Student: How does a nanobody grip a site where greasy strand and loop side chains lie among charged ones? It has to cover the former without stranding the latter. The target is a carboxypeptidase-like regulatory domain-containing protein.

Target sequence: MSPSMSQMNTFLLLLALVLSLGTAHGQPTRILTGRLLDDRLEVVPRANIYARDTILIGTTDLEGYFKLDVPVTTTTLHFTAIGYEVTTLKLSRECVNLEVLLLLASTHDFMSVRRVNRQEFKRFKHLPQLYQQAYEKGLFKSRAPCASPFFTNWVPRPANR

Starting nanobody: QVQLVESGGGLVQAGGSLRLSCAASGFTVIFNKMYWYRQAPGKEREWVAAINGWRGTTEYADSVKGRFTISRDNAKNTVYLQMNSLKPEDTAVYYCYVYREEEYWGQGTQVTVSA

Co-folded model of the target and the binder:
Amino acid sequence: MSPSMSQMNTFLLLLALVLSLGTAHGQPTRILTGRLLDDRLEVVPRANIYARDTILIGTTDLEGYFKLDVPVTTTTLHFTAIGYEVTTLKLSRECVNLEVLLLLASTHDFMSVRRVNRQEFKRFKHLPQLYQQAYEKGLFKSRAPCASPFFTNWVPRPANR
Amino acid sequence: QVQLVESGGGLVQAGGSLRLSCAASGFTVIFNKMYWYRQAPGKEREWVAAINGWRGTTEYADSVKGRFTISRDNAKNTVYLQMNSLKPEDTAVYYCYVYREEEYWGQGTQVTVSA
């Protein structure tokens, strides 16, 4: 006697449920917390935070704070907001309080590519002073970030003009 | 490990068109600024175009403005250069480039525009 179609459908539904529950418990995670400011030391509320390719993993609150629960294998985070350049962090095992700066998107009307590149490099070189200022104002807990940021709006040796 | 692989070069008559592709791996184009450069025989490498992956804003060298269009497909992790109204002086090896703590160049793709 073969199983009925009703029995097969019930078995398949139960198997799918068990598999879904099993995958929901899959990988170890860790908690990352921190605060997001811009390069004027203003809070950046409702910013989006991505892991890996484009997986949204959190947002900042109205005071710029965030709390993330990420797989321990996560190596990179991307902080994004409208009107800002992306800030990318390289994570380490030891760094769990992330203090992050976004750079306001700038317009470069009437500027050469070489001048644009030089200006964006100057903004990157100014970051240590912004971290120091944020610390002195009590906005950040540390004078320097424990996670290394990248900024991608400049190149070290533009080939020409 | 970052890799950039260009394709789509070839031989074309003046006034023709080509579309170059740069497939990226080891990083995500949407979070980076991507560049096309070119190098003609006996000349220094020169910048052609750039695209900000997140904002989608573009920049062009004066010599190609109005003729070339840089674009990206973030889902395919790929950058394109649509080259229209090609001239013999556009003949060069075209390179895809990204800066991420270090410089990364593709191997290049040859574009040859015959009179």
């Amino acid at each position: 006697m073969s199983p009925s179609m009703s029995q097969m459908n019930t078995f398949l539904l139960l198997l799918a449920l068990v598999l879904s529950l099993g995958t929901a418990h899959g990988q170890p995670t860790r908690i990352l917390t921190g605060r997001l400011l811009d390069d004027r030391l203003e809070v950046v509320p409702r910013a989006n935070i991505y892991a890996r390719d484009t997986i949204l993993i959190g947002t900042t609150d109205l005071e710029g704070y965030f709390k993330l629960d990420v797989p321990v294998t996560t190596t990179t985070l991307h902080f994004t907001a409208i009107g800002y350049e992306v800030t990318t962090l390289k994570l380490s095992r030891e760094c769990v309080n992330l203090e992050v700066l976004l750079l306001l998107a700038s317009t470069h009307d009437f500027m050469s590519v070489r001048r644009v590149n030089r200006q964006e490099f100057k903004r990157f070189k100014h970051l240590p002073q912004l971290y120091q200022q944020a610390y002195e104002k009590g906005l950040f807990k540390s004078r320097a970030p424990c996670a290394s940021p990248f900024f991608t709006n400049w190149v070290p040796r533009p080939a020409n003009r | 490990q970052v890799q950039l692989v260009e394709s789509g070069g070839g031989l074309v008559q003046a006034g023709g068109s080509l579309r170059l592709s740069c497939a990226a791996s080891g990083f995500t184009v949407i979070f980076n600024k991507m560049y096309w450069y070119r190098q003609a025989p006996g000349k220094e490498r020169e910048w052609v175009a750039a695209i900000n992956g997140w904002r989608g804003t573009t920049e062009y060298a004066d010599s190609v403005k109005g003729r070339f269009t840089i674009s990206r497909d973030n889902a395919k992790n790929t950058v394109y250069l649509q080259m229209n109204s090609l001239k013999p002086e556009d003949t060069a090896v075209y390179y895809c480039y990204v800066y991420r703590e270090e410089e990364y160049w593709g191997q290049g793709t040859q574009v040859t525009v015959s009179a």

Tutor: Every structure and binding outcome here is a computational prediction, not an assay result. Numbering runs sequentially along each chain, without an antibody scheme. Each mutant is compared with the parent, the best design so far.

Student: Would p.Lys33Leu, in CDR1, disrupt binding?

Tutor: Yes, predicted binding falls sharply. Lys33 grazes target Thr152 and Asn153, while leucine grazes only Thr152. The pose shifts, and binder Tyr35 and Tyr97 come off target Val155. A purely greasy side chain may suit this polar stretch poorly.

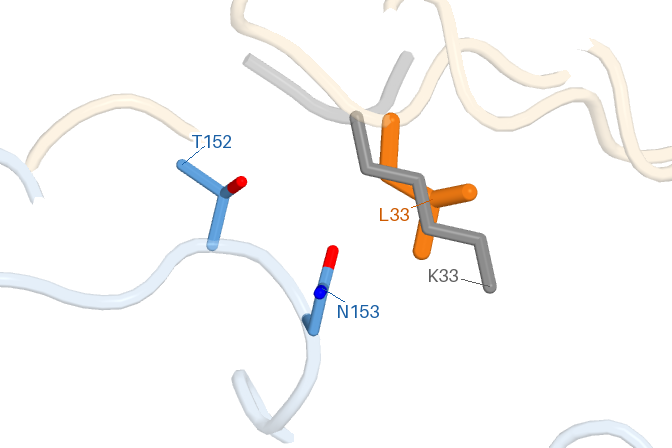
The p.Lys33Leu swap beside target Thr152 and Asn153, with the old side chain gray, the new one orange and target residues blue. In every panel, a dashed line is a polar contact in that particular model; the text goes by what most predictions agree on, which may be fewer bonds.

Student: Can I order p.Thr28Ser, also in CDR1, without worrying about losing binding?

Tutor: Yes, binding is expected to improve, and this becomes the parent. Threonine's hydrogen bond to target Asp53 gives way to light contact with Asp53 and Thr54. Binder Phe31 gains packing on target Thr80, while binder Trp54 loses target Tyr50. That trade doesn't clearly explain the gain.

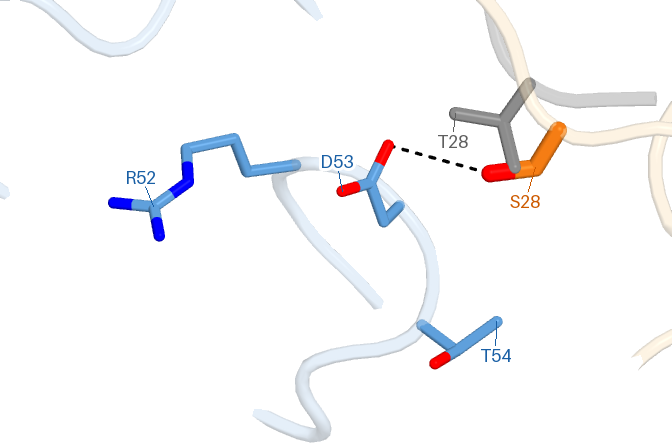
The p.Thr28Ser swap near target Arg52, Asp53 and Thr54.

Student: How does p.Asn52Lys, in CDR2, alter the interaction?

Tutor: The modelled interaction is greatly diminished. Asn52 hydrogen-bonds to target Glu85 and Asn153, but lysine finds no lasting partner. The binder shifts, losing packing on target Val86, Ala105 and Val113, although its Lys33 gains a salt bridge to target Glu85. Lysine is probably too long to replace the compact amide.

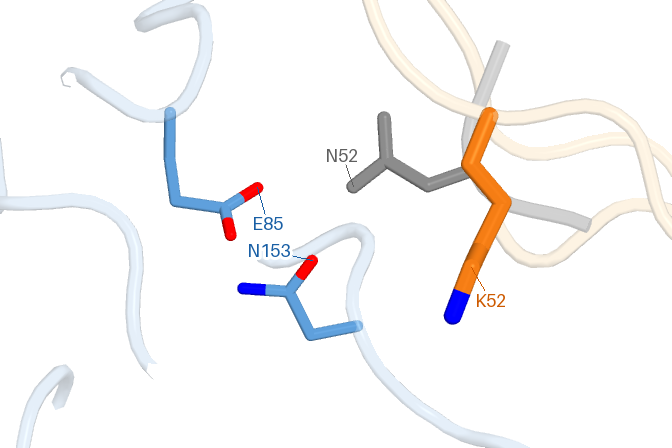
The p.Asn52Lys swap with target Glu85 and Asn153.

Student: If the parent acquires p.Trp54Tyr, in CDR2, which way does binding move?

Tutor: Steeply downward, the predictions say. Both rings rest on target Thr80 and Val86, so the contacts offer no explanation. Perhaps the broader indole covers that strand surface better.

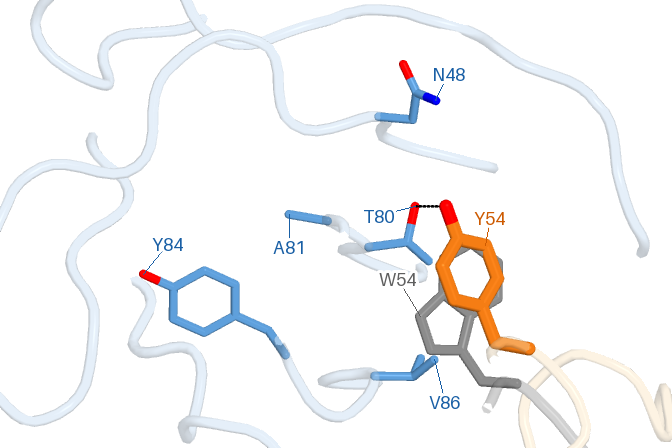
The p.Trp54Tyr swap near target Thr80, Tyr84 and Val86.

Student: Any binding penalty from p.Tyr35Phe, in CDR1?

Tutor: None predicted, and no bonus either, so the parent stays. Either ring lies against target Val155, suggesting the hydroxyl adds little in this pose.

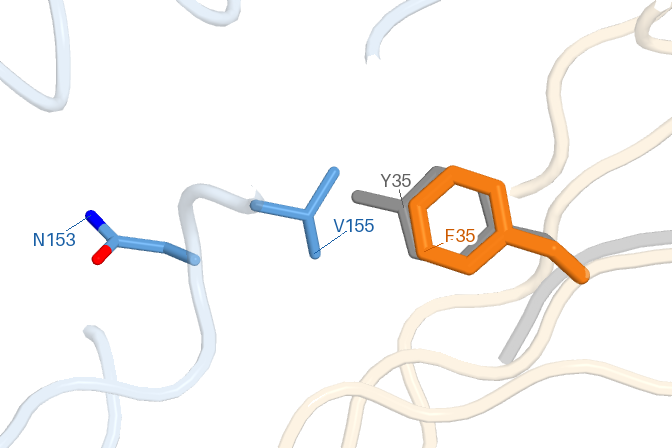
The p.Tyr35Phe swap beside target Asn153 and Val155.

Student: Does p.Tyr99His, in CDR3, make the binder stickier?

Tutor: No, it is computed to be less sticky. Tyrosine packs against target Val155 and Pro156, whereas histidine meets target Trp154. Binder Glu59 gains a hydrogen bond to target His108, but binder Glu101 loses its salt bridge to target Lys90, which may contribute to the drop.

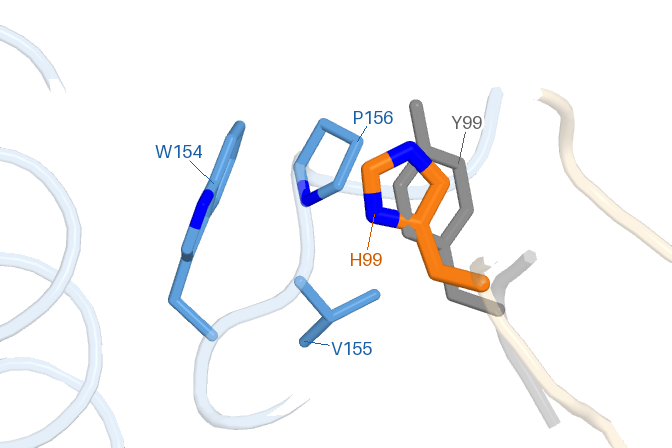
The p.Tyr99His swap with target Trp154, Val155 and Pro156.

Student: Would p.Arg100Asn, next along CDR3, disrupt binding?

Tutor: No, it enhances predicted binding, and this mutant becomes the parent. Arginine has no stable target contact, and asparagine just brushes target Phe150. Binder Lys33 now packs against target Asn153, while binder Tyr35 loosens from target Val155. Shedding a long, charged side chain with no target partner may help, though the contacts don't settle it.

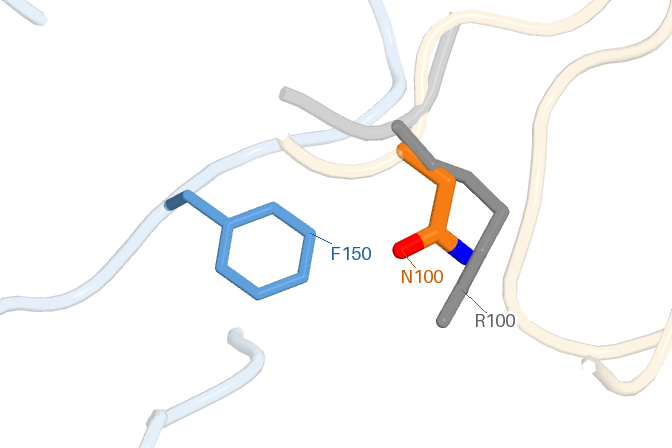
The p.Arg100Asn swap beside target Phe150.

Student: Is p.Ile30Tyr, in CDR1, safe to order?

Tutor: No, binding is predicted to drop. Isoleucine only skims target Thr54, while tyrosine packs against it, and binder Trp54 gains a hydrogen bond to the backbone of target Tyr84. These added contacts leave the decline unexplained.

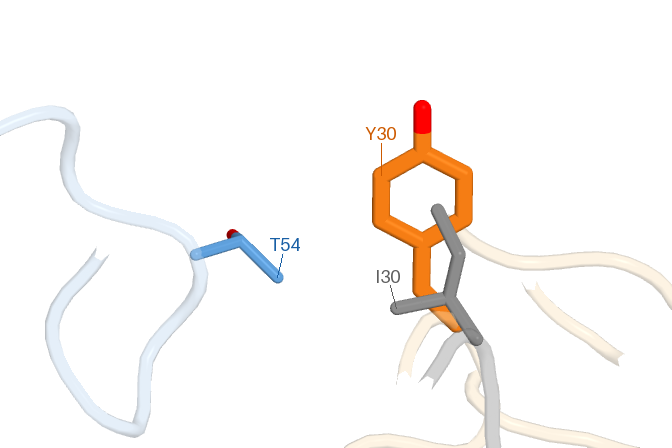
The p.Ile30Tyr swap next to target Thr54.

Student: What does p.Asn52Lys do to the interaction in this newer parent?

Tutor: Again, the predicted interaction is much diminished. The hydrogen bond to target Glu85 disappears, and lysine merely grazes target His108. As the pose shifts, binder Arg55 loses its salt bridge to target Glu85, and binder Trp54 leaves target Val86. Placing a positive charge near an acid doesn't guarantee pairing.

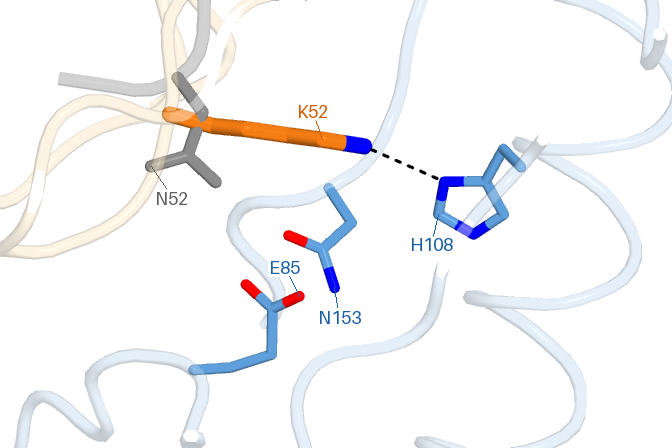
The p.Asn52Lys swap among target Glu85, His108 and Asn153.

Student: Suppose this parent acquires p.Trp54Tyr. Where does binding go?

Tutor: Far downward in the predictions. Tyrosine keeps the packing on target Thr80 and Val86 and adds a hydrogen bond to target Tyr50. But the binder moves, and its Phe31 loses a backbone hydrogen bond to target Thr152. Both attempts suggest that tryptophan's size or shape matters.

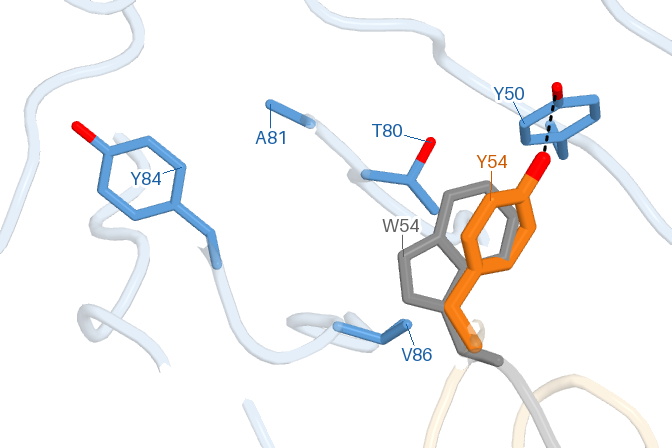
The p.Trp54Tyr swap with target Tyr50, Thr80 and Val86.

Student: Is there a penalty for p.Asn52Ser?

Tutor: Yes, a heavy predicted penalty. Asparagine hydrogen-bonds to target Glu85, but the serine mutant cannot be placed reliably, so its contacts are unknown. With both a shorter and a longer replacement faring badly, the amide's reach and geometry seem important.

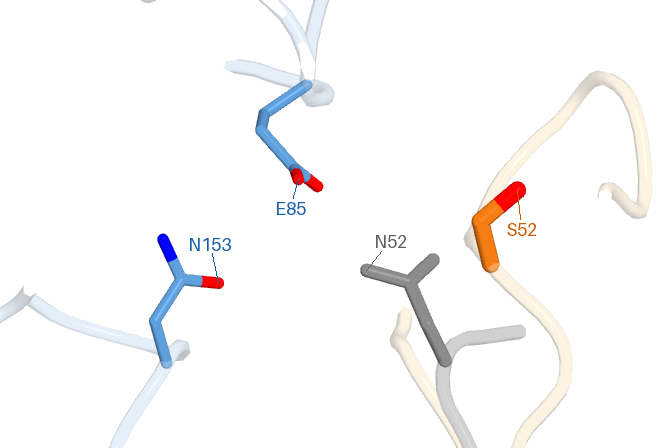
The p.Asn52Ser swap near target Glu85 and Asn153.

Student: Does p.Tyr35Phe make the current parent stickier?

Tutor: No, about equally sticky as modelled, so tyrosine stays. Here it only brushes target Asn117, Asn153, Trp154 and Val155. Phenylalanine settles against that valine, and binder Glu103 gains a salt bridge to target Arg157, without evident benefit.

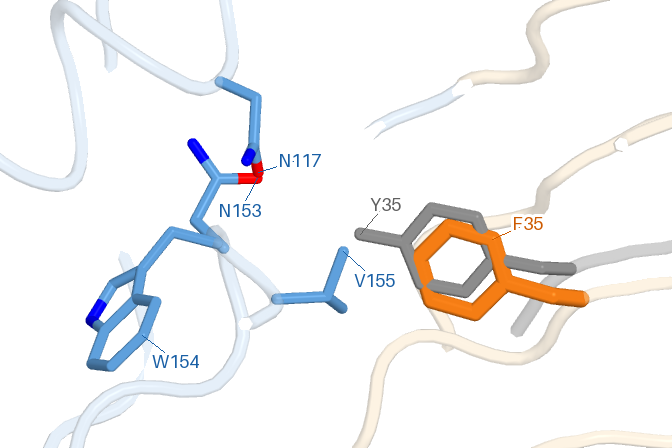
The p.Tyr35Phe swap among target Asn117, Asn153, Trp154 and Val155.

Student: Would p.Arg55Ser, in CDR2, disrupt binding?

Tutor: Yes, predicted binding is badly disrupted. Arginine forms a salt bridge with target Glu85 and leans on target Ala105. Serine holds neither, and the binder shifts. It presumably lacks both the charge and the reach.

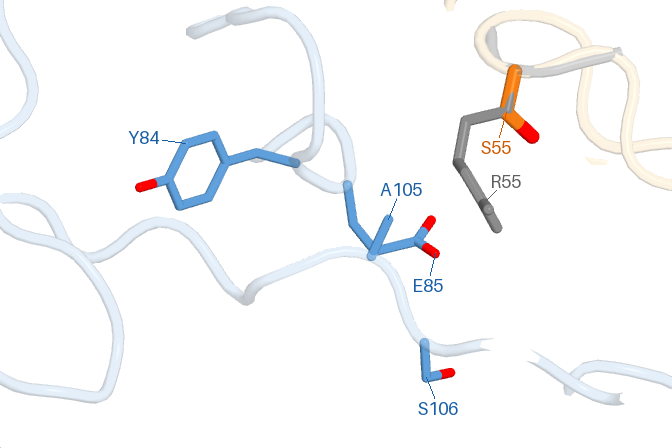
The p.Arg55Ser swap near target Glu85 and Ala105.

Student: Can I order p.Phe31Tyr, in CDR1, and expect to keep binding?

Tutor: No, predicted binding drops severely. Phe31 nestles among target Tyr50, Thr54, His78, Thr80 and Val86, and its backbone hydrogen-bonds to target Thr152. The mutant has no trustworthy pose, so I can only infer that this snug spot cannot accommodate a hydroxyl.

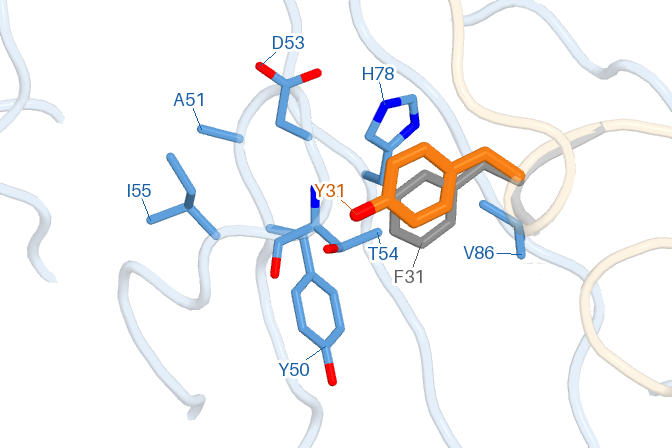
The p.Phe31Tyr swap laid onto the parent's pose, with target Tyr50, Thr54, His78 and Val86.

Student: How does p.Tyr99Lys, in CDR3, alter the interaction?

Tutor: The predicted interaction is enhanced, and the swap is kept. Tyrosine's packing on target Val155 and Pro156 goes, and lysine makes no persistent target contact. The binder repositions, with its Lys33 trading packing on target Asn153 for target Thr152 and Trp154, plus a hydrogen bond to that threonine's backbone. Since histidine fares worse here, the benefit probably comes from this particular rearrangement rather than simply from removing tyrosine.

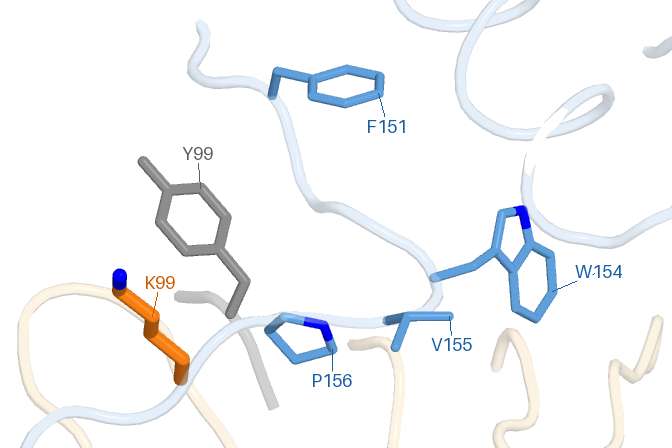
The p.Tyr99Lys swap with target Phe151, Trp154, Val155 and Pro156.

Student: Which design comes out best overall?

Tutor: The one carrying p.Thr28Ser, p.Arg100Asn and p.Tyr99Lys. Its predicted binding is far better than the starting design's, and its interface is modelled with confidence.

Final sequence: QVQLVESGGGLVQAGGSLRLSCAASGFSVIFNKMYWYRQAPGKEREWVAAINGWRGTTEYADSVKGRFTISRDNAKNTVYLQMNSLKPEDTAVYYCYVKNEEEYWGQGTQVTVSA

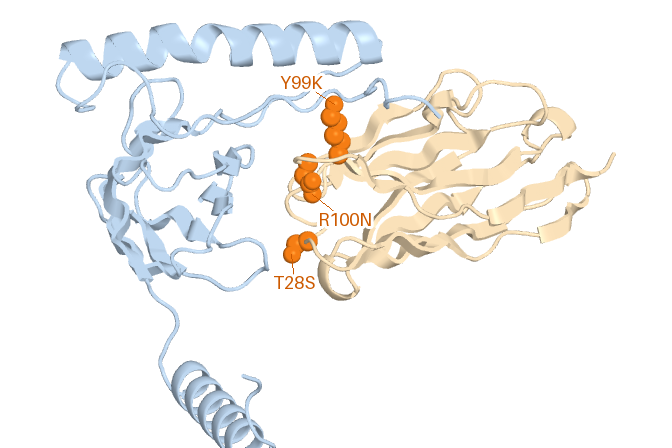
The whole final complex, target pale blue and binder pale orange, with side chains that differ from the start as orange spheres.

Student: So what does this target want from a binder?

Tutor: The predictions favor phenylalanine at binder position 31 and tryptophan at 54, covering the strand surface around target Val86. They also favor asparagine at 52 and arginine at 55, giving target Glu85 a hydrogen bond and a salt bridge.

In the final pose, binder Lys33, Tyr35, Tyr37, Trp47 and Glu103 hydrogen-bond to the backbone of the target loop from Thr152 to Ala159, while binder Tyr97 and Trp105 pack against target Pro158. Of these, only positions 33 and 35 are varied: lysine beats leucine at 33, and either tyrosine or phenylalanine serves at 35 in the earlier parents.

Where direct contact is sparse, the predictions prefer polar binder residues: Ser28, Lys99 and Asn100. They disfavor tyrosine at 30, 31 or 54, lysine or serine at 52, serine at 55 and histidine at 99, even where the swap brings a new contact.